Scientist: The target is a MalT-like TPR region domain-containing protein from Merismopedia glauca, possibly just one domain of it: MNGQCYALLMLGFIHLWQDDYPRAISYFQDTLSQAKLYRYKHHMAISLAQLSYIYSGTDRIDLAQKLAKQALAVARKTDNAFFQLHH

The starting design is a 90-residue minibinder: MSLIEVIMKFFNEVFEATLEFVEALANASDDDDDDERERVRRAYRRLKRRRRRAFERAPEEILELIDEEIDDDDDDDEDLRAIKRALRRR

Predicted structure:
Amino acid sequence: MNGQCYALLMLGFIHLWQDDYPRAISYFQDTLSQAKLYRYKHHMAISLAQLSYIYSGTDRIDLAQKLAKQALAVARKTDNAFFQLHH
Amino acid sequence: MSLIEVIMKFFNEVFEATLEFVEALANASDDDDDDERERVRRAYRRLKRRRRRAFERAPEEILELIDEEIDDDDDDDEDLRAIKRALRRR
Repeated sequence: MNGQCYALLMLGFIHLWQDDYPRAISYFQDTLSQAKLYRYKHHMAISLAQLSYIYSGTDRIDLAQKLAKQALAVARKTDNAFFQLHH
Repeated sequence: MSLIEVIMKFFNEVFEATLEFVEALANASDDDDDDERERVRRAYRRLKRRRRRAFERAPEEILELIDEEIDDDDDDDEDLRAIKRALRRR
């Protein structure tokens, strides 16, 4: 179950890297939905951040910013590990 | 080092660069500041080029590591086969 969530996330990264934005969005949305169901906050933050990045490249920058704020809010609830790696 | 650890290490480095951008976007002004919007667009283009360059070398290495793991005939490797197919998509 947790391994499937990692696989969905990896597939999102791979399709995004190949400029297949529709498939990348679909995989990150699936990752987000599964992460919410099983409360995998790390995967939630990553998928939201990737969706924010994708929409930053479109004319939907307001959506990208909303997703970015959501990603940071979730990441802060995961013991701030991402924000403590600055040292 | 297991294959999963290698993949996560590689994507984590790219994700960290993306997280810096996402943090800046989250803290950017909400109003119609054309200078702020243009700064975001320039930062996005720089990050996109950085991510593309980082990924151009990685697929061949990751595919080779995935092929080594699958050759051990592990029935739990369906996720790895899906990743392999996506990396080799034609």

What does the site look like?

Colleague: Every structure and binding effect here is computed, not measured. The site is mostly helical. The binder's first helix runs from the target's Tyr6, Met10 and Phe13 across to Ala68 and Leu72. Its second covers target Trp17 and Tyr53, and its third meets target Ala7, Leu11 and Ile14. Each mutant is compared with its parent, the best design so far.

Scientist: Take Phe15Ala with Tyr44Arg. Phe15, in the binder's first helix, rests on target Ile46 and Phe82; Tyr44, in the second, on target Tyr53, Ser56 and Gly57. Would I regret ordering this mutant?

Colleague: No, predicted binding improves, and it becomes the parent. Ala15 touches target Phe82 and Phe83, while Arg44 hydrogen-bonds to target Ser56 and the Tyr53 backbone. Arginine may help by combining packing with polar anchoring, though neither substitution is tested alone.

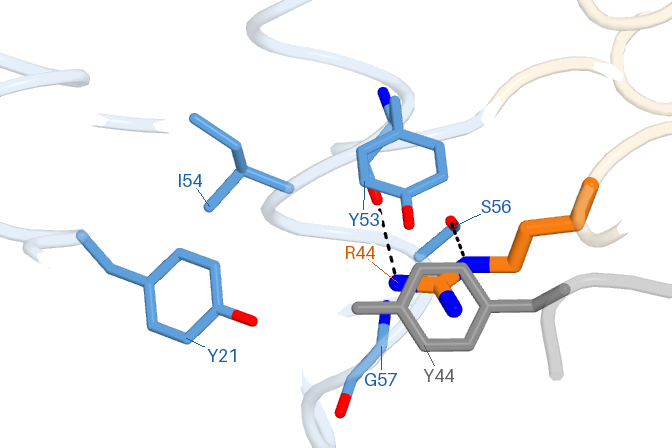
Tyr44Arg is shown beside target Tyr53, Ser56 and Gly57, with the old side chain gray, the new one orange and target residues blue. Throughout, dashed lines are the polar contacts of just the one model drawn; the text goes by what most predictions agree on, which may be fewer bonds.

Scientist: Suppose Leu19Ile, Phe55Met and Ile62Thr were present. Leu19 touches target Phe82; in the second helix, Phe55 covers target Met10, Phe13, Ile14 and Trp17, and Ile62 grazes Met10. Would the binder be poorer?

Colleague: No, it is predicted to be about as good, so the parent stays. Ile19 adds target Phe83, Met55 loses Phe13, and Thr62 makes no lasting contact. Methionine probably preserves enough of the hydrophobic cover.

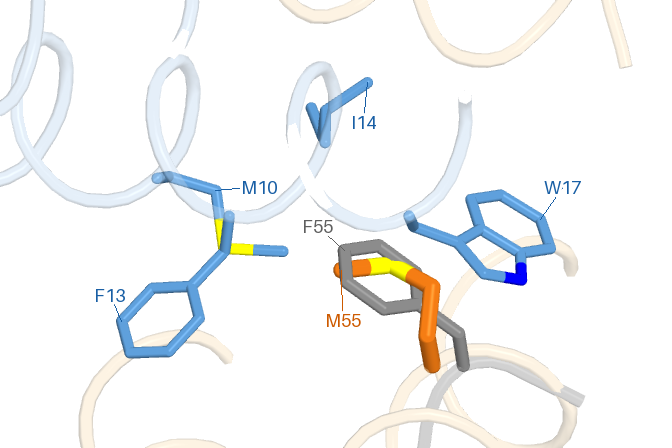
Phe55Met is shown with target Met10, Phe13, Ile14 and Trp17.

Scientist: Is Ile4Leu with Glu23Asp and Phe55Tyr a downgrade? Ile4 and Glu23, toward opposite ends of the first helix, touch target Tyr6 and Leu72 respectively, and Phe55 covers that same patch.

Colleague: Yes, a predicted downgrade. Leu4 adds target Gly3 and Asp23 adds target His87, but Tyr55 keeps only Trp17, and binder Phe10 leaves target Met10 and Phe13. Thinner hydrophobic packing may be the cost.

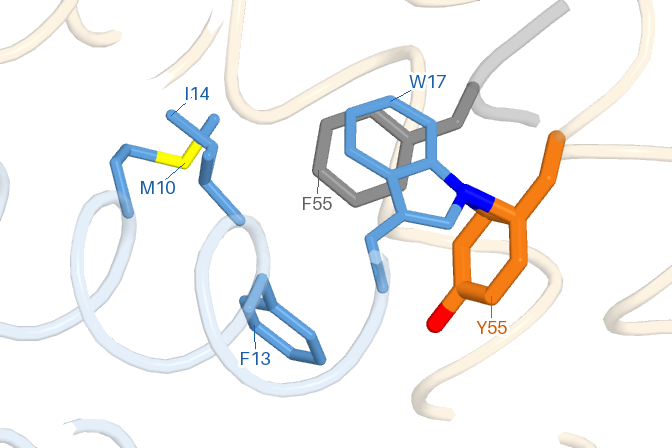
Phe55Tyr is shown with target Met10, Phe13, Ile14 and Trp17.

Scientist: Would I regret Phe11Leu, Phe21Thr and Ala26Glu, all in the first helix? Phe11 contacts target Tyr6, Leu9, Met10 and Phe13; Phe21, target Ser52, Tyr53 and Ser56; Ala26, target Ala68 and Lys69.

Colleague: Probably; modelled binding gets far worse. Leu11 loses target Tyr6, and Thr21 only brushes Tyr53, although Glu26 forms a salt bridge with target Arg76. Threonine is plausibly too small to replace the ring, but the blame could be shared.

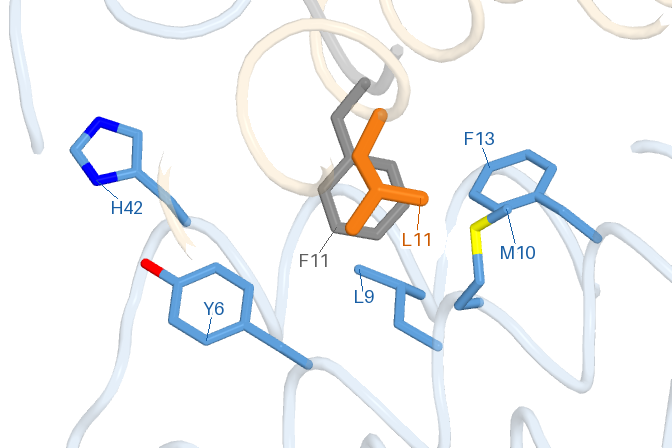
Phe11Leu is shown with target Tyr6, Leu9, Met10 and Phe13.

Scientist: Suppose we had Val14Leu, Phe21Tyr and Leu87Thr. Val14 touches target Phe13, Phe21 lies on target Ser52, Tyr53 and Ser56, and Leu87, in the third helix, meets target Ile14. A poorer binder?

Colleague: Yes, a far poorer one in the prediction, and the binder shifts position. Leu14 keeps its contact, Tyr21 hydrogen-bonds to target Ser56 but leaves Ser52, and Thr87 disengages. The added hydroxyl may not fit, or losing the leucine may loosen the third helix.

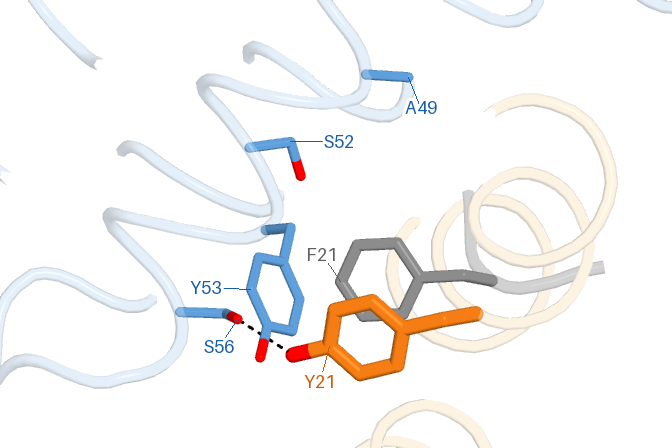
Phe21Tyr is shown with target Ala49, Ser52, Tyr53 and Ser56.

Scientist: Should Arg51Leu with Phe55Tyr count as a downgrade? Arg51 lies against target Phe13, Leu16 and Tyr53, hydrogen-bonding to the last. Phe55, a turn along, covers the patch from target Met10 to Trp17.

Colleague: No, essentially a lateral move in predicted binding. Leu51 still touches target Phe13 and Tyr53, while Tyr55 hydrogen-bonds to the backbone of target Phe13 and Ile14. Arginine's hydrogen bond looks dispensable, and tyrosine at 55 seems tolerable in this company.

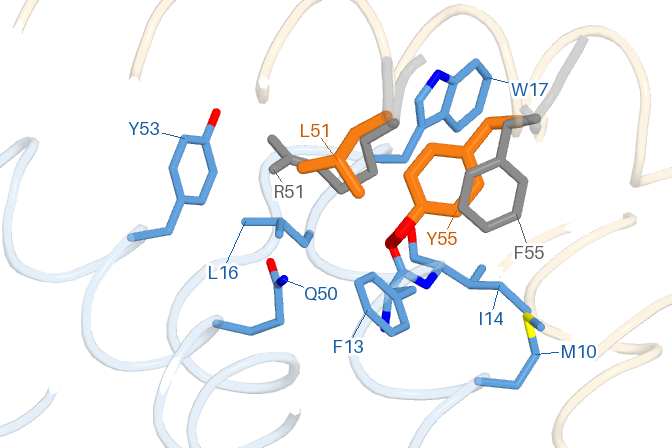
Phe55Tyr and Arg51Leu are shown with target Phe13, Ile14, Trp17 and Tyr53.

Scientist: Is Glu16Tyr with Leu19Met and Phe21Leu an order I'd regret? Glu16 grazes target Phe83, Leu19 touches target Phe82, and Phe21 spans target Ser52, Tyr53 and Ser56.

Colleague: Probably; computed binding falls sharply. Tyr16 and Met19 reach target Phe82 and Phe83 respectively, but Leu21 holds only Tyr53, and binder Phe10 loses packing. Hydrophobicity at 21 may be insufficient without the broad, flat ring.

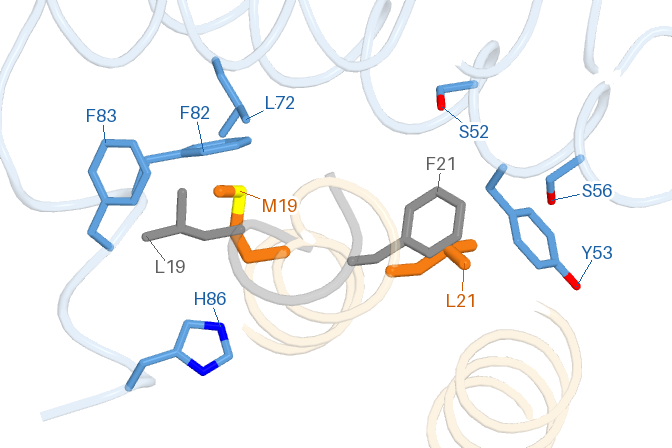
Leu19Met and Phe21Leu are shown with target Ser52, Tyr53, Ser56, Phe82 and Phe83.

Scientist: Suppose the mutant carried Glu16Asp, Ala28Arg and Arg51Leu. Glu16 skims target Phe83, Ala28 in the loop skims target Gln65, and Arg51 contacts target Phe13, Leu16 and Tyr53. Would it bind more poorly?

Colleague: No, it is expected to bind about as well. Asp16 loses contact, and Leu51 again keeps target Phe13 and Tyr53. Arg28 hydrogen-bonds to target Gln65 through its backbone, so its new side chain probably adds little.

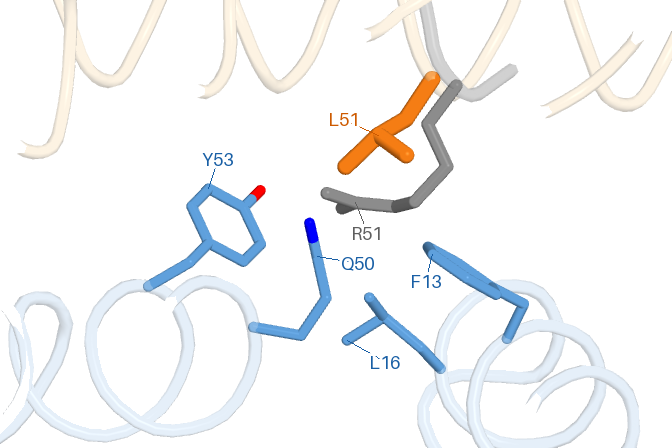
Arg51Leu is shown with target Phe13, Leu16, Gln50 and Tyr53.

Scientist: Are Val14Arg, Glu16Asp and Ser29Ala together a downgrade? Val14 sits against target Phe13, Glu16 grazes target Phe83, and Ser29, in the loop, has no stable contact.

Colleague: Yes, a computed downgrade. Arg14, Asp16 and Ala29 only brush target Phe13, Phe83 and Gln65 respectively. Binder Phe10 and Arg51 also come off Phe13, suggesting that a long, charged residue at 14 disturbs the packing around that ring.

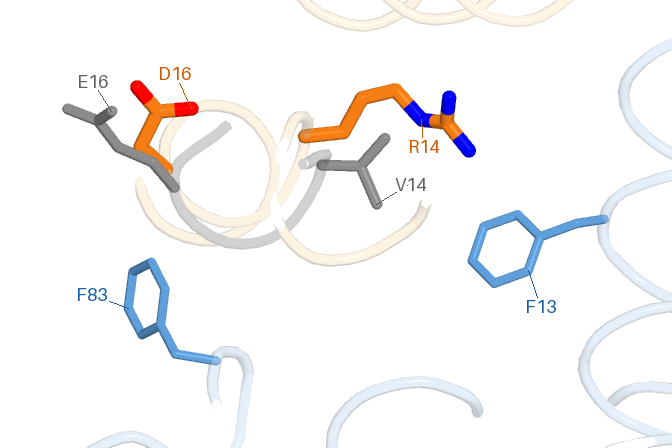
Val14Arg and Glu16Asp are shown with target Phe13 and Phe83.

Scientist: Would I regret ordering Phe11Leu, Glu16Ala and Asp31Leu? Phe11 contacts target Tyr6, Leu9, Met10 and Phe13, Glu16 skims target Phe83, and loop residue Asp31 has no steady partner.

Colleague: No, predicted binding improves, and this is the new parent. Binder Leu11 trades target Met10 for Ile46 and Gln84, Ala16 remains peripheral, and Leu31 settles on target Ile61 and Gln65. Replacing an idle charge with a hydrophobic contact plausibly extends the interface, though no substitution earns sole credit. Phe11Leu now seems less likely to explain the earlier large drop.

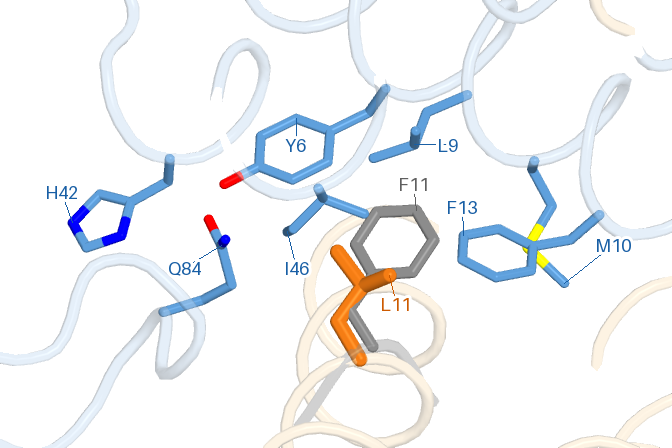
Phe11Leu is shown with target Tyr6, Leu9, Phe13, Ile46 and Gln84.

Scientist: Suppose we add Leu19Met and Arg51Gln. Leu19 touches target Phe82, and Arg51 target Phe13, Leu16 and Tyr53. Does the binder become poorer?

Colleague: No, it is modelled as about equally good. Met19 adds target Leu72, and Gln51 exchanges the old contacts for a hydrogen bond to target Gln50. Position 51 appears to accept quite different chemistries.

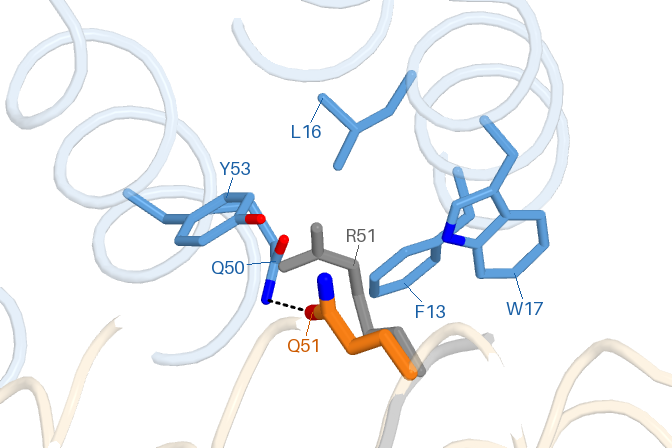
Arg51Gln is shown with target Phe13, Leu16, Gln50 and Tyr53.

Scientist: Would Leu11Ala, Leu31Ile and Ala86Ile be a downgrade? Binder Leu11 touches target Tyr6, Leu9, Phe13, Ile46 and Gln84, and Leu31 target Ile61 and Gln65. In the third helix, Ala86's backbone hydrogen-bonds to target Gln18.

Colleague: Yes, a predicted downgrade. Ala11 merely grazes target Ile46 and Phe82, Ile31 keeps only Ile61, and Ile86 swaps its hydrogen bond for packing against target Ile14 and His15. Alanine probably leaves a hydrophobic hollow underfilled.

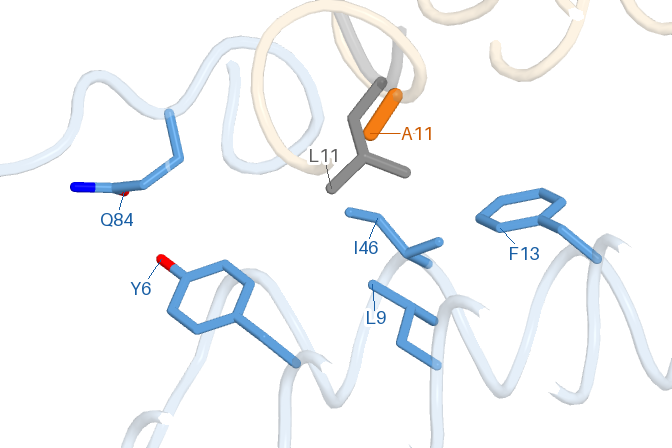
Leu11Ala is shown with target Tyr6, Leu9, Phe13, Ile46 and Gln84.

Scientist: Might I regret Asn12Tyr, Arg44His and Phe55Met? Asn12 hydrogen-bonds to the backbone of target Gln84, Arg44 to target Ser56 and the Tyr53 backbone, and Phe55 covers target Met10, Phe13, Ile14 and Trp17.

Colleague: Probably; predicted binding gets worse. Tyr12 lies against target Ile46, Phe82 and Leu85, and His44 retains the Ser56 bond, but both bonds to the target backbone vanish. Met55 now touches only Trp17. Since methionine is tolerated there in an earlier mutant, the lost hydrogen bonds may matter more.

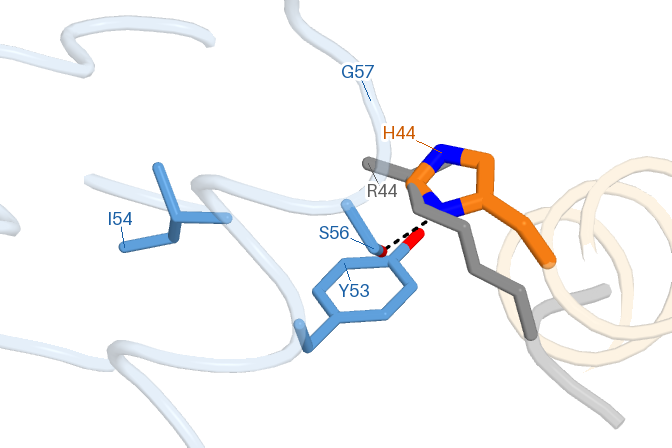
Arg44His is shown with target Tyr53, Ile54, Ser56 and Gly57.

Scientist: Suppose Ile4Val, Ala26Gln and Asp79Leu were present. Ile4 meets target Tyr6, Ala26 meets target Ala68 and Lys69, and Asp79, in the third helix, skims target Gln4, Ala7 and Leu11. A poorer binder?

Colleague: No, about as good, by prediction. Val4 keeps its contact, Gln26 trades target Ala68 for Leu72, and Leu79 rests on target Gln4, Ala7 and Leu8. Binder Leu25 loses target Ile61, so gains and losses may cancel.

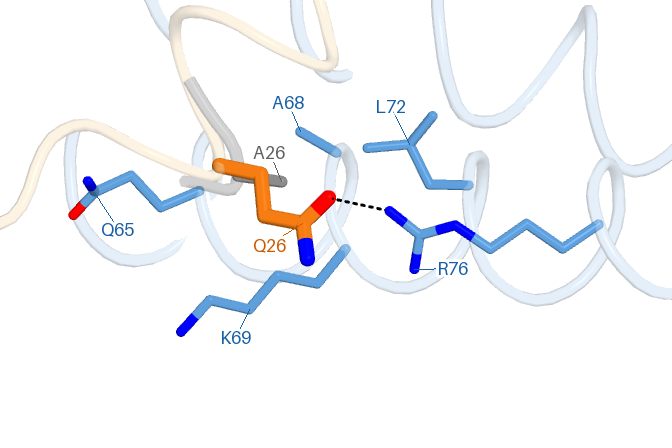
Ala26Gln is shown with target Ala68, Lys69 and Leu72.

Scientist: Is Ala16Glu with Phe21Leu a downgrade from the parent? Ala16 brushes target Phe83, and Phe21 still spans target Ser52, Tyr53 and Ser56.

Colleague: Yes, a modelled downgrade. Glu16 gains a hydrogen bond to target His86, but Leu21 again keeps only Tyr53. Because glutamate simply restores the starting residue, the missing ring is the likelier cause, though it isn't isolated.

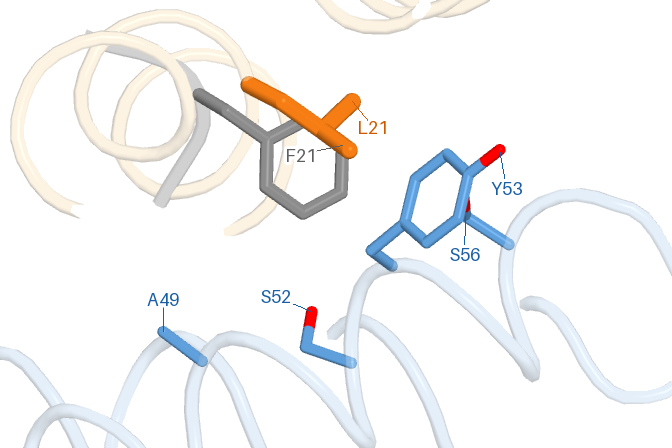
Phe21Leu is shown with target Ala49, Ser52, Tyr53 and Ser56.

Scientist: Would I regret Val22Ile with Glu23Ser? In the first helix, Val22 touches target Ala49, Ala68 and Phe82, and Glu23 target Leu72.

Colleague: Not really; predicted binding is essentially unchanged. Ile22 adds target Ala71 and Leu72, while the shorter Ser23 nearly lets go of Leu72. One may offset the other.

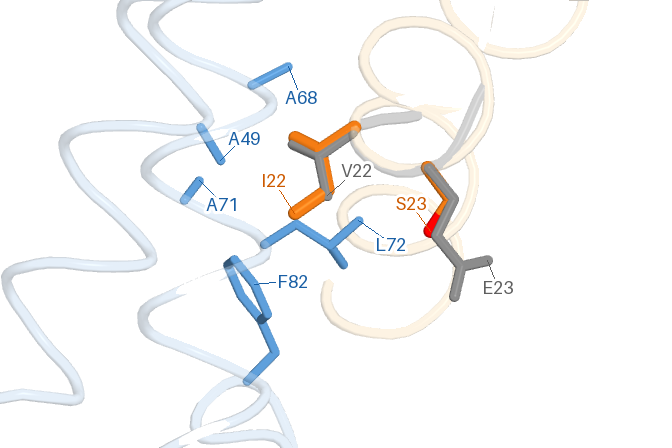
Val22Ile and Glu23Ser are shown with target Ala49, Ala68, Ala71 and Leu72.

Scientist: Suppose Glu23Ser came with Ala28Leu instead. Glu23 leans on target Leu72, and Ala28's backbone hydrogen-bonds to target Gln65. Would binding be poorer?

Colleague: No, it is computed to be about the same. Ser23 again only grazes Leu72, and Leu28 preserves the backbone bond. Neither side chain seems central to the interface.

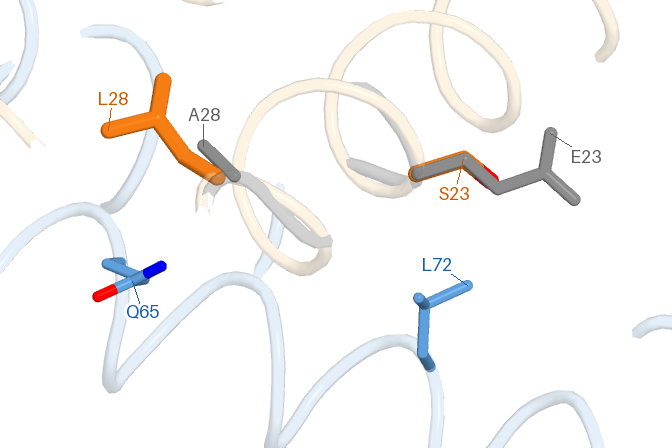
Ala28Leu and Glu23Ser are shown with target Gln65 and Leu72.

Scientist: Should I consider Val22Leu, Arg51Ile and Pro59Leu a downgrade? Val22 contacts target Ala49, Ala68 and Phe82; Arg51, target Phe13, Leu16 and Tyr53; and Pro59, in the second helix, just reaches target Trp17.

Colleague: No, a predicted upgrade, and all three carry forward. Leu22 gives up target Phe82 but gains Ala71 and Leu72, Ile51 keeps only Phe13, and Leu59 lies against Trp17. The target's small alanines plausibly leave room for a larger side chain, and its tryptophan offers leucine a broad nonpolar face. The contributions can't be separated.

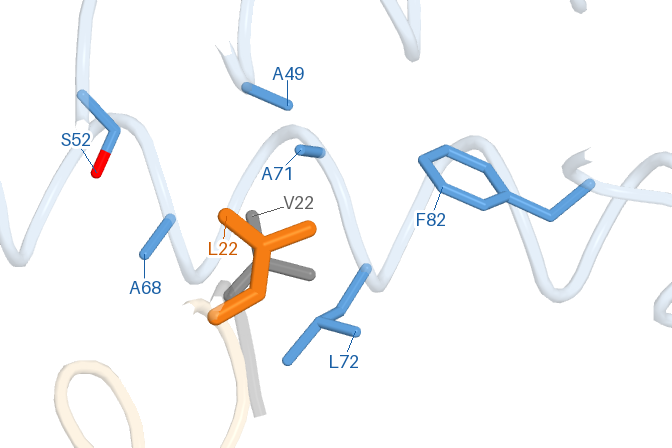
Val22Leu is shown with target Ala49, Ala68, Ala71, Leu72 and Phe82.

Scientist: Would I regret ordering Ala58Gly, Leu65Tyr and Ala82Glu? Ala58 and Leu65, in the second helix, have no lasting target contact; Ala82, in the third, grazes target Leu11.

Colleague: Probably; expected binding gets worse. Gly58 and Tyr65 remain off the target, Glu82 lies against target Leu11, and contacts elsewhere shift both ways. They don't clearly explain the loss, though glycine can destabilize a helix.

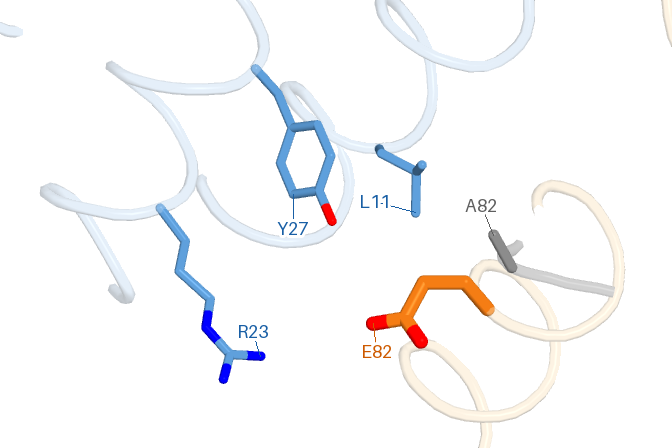
Ala82Glu is shown with target Leu11, Arg23 and Tyr27.

Scientist: Which design comes out best overall?

Colleague: The one carrying Phe11Leu, Phe15Ala, Glu16Ala, Val22Leu, Asp31Leu, Tyr44Arg, Arg51Ile and Pro59Leu. It is predicted to bind far better than the starting design, with a confidently modelled interface.

Its sequence is: MSLIEVIMKFLNEVAAATLEFLEALANASDLDDDDERERVRRARRRLKRRIRRAFERALEEILELIDEEIDDDDDDDEDLRAIKRALRRR

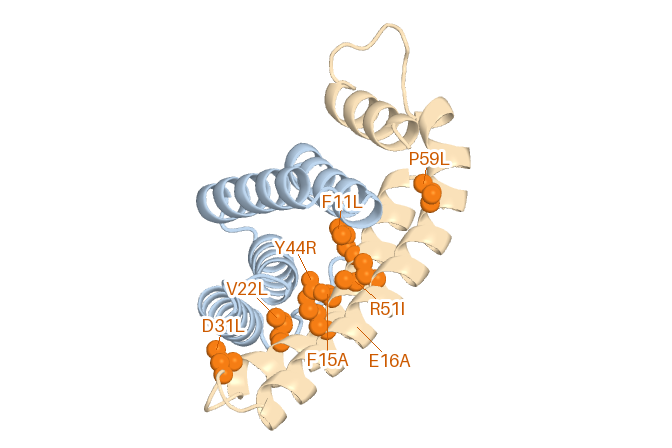
The final complex is shown with the target pale blue, the binder pale orange and side chains that differ from the start as orange spheres.

Scientist: So what does this target want from a binder?

Colleague: The predictions favor broad hydrophobic cover with a few polar anchors, though grouped substitutions make each assignment an inference. In the binder's first helix, they favor phenylalanine at 21 against target Ser52, Tyr53 and Ser56, leucine at 11 and valine at 14 beside target Phe13, and leucine at 22 among the target's alanines. Alanine suffices at 15 and 16. Elsewhere, they favor leucines at 31 and 59 to reach target Ile61 and Trp17, and a large, mostly nonpolar residue at 55. Binder Asn12 and Arg44 supply hydrogen bonds to the target backbone, while positions 28 and 51 are permissive.

The predictions argue against replacing binder Phe21, even with tyrosine or leucine, shrinking 11 to alanine, putting arginine at 14, or giving up those backbone hydrogen bonds.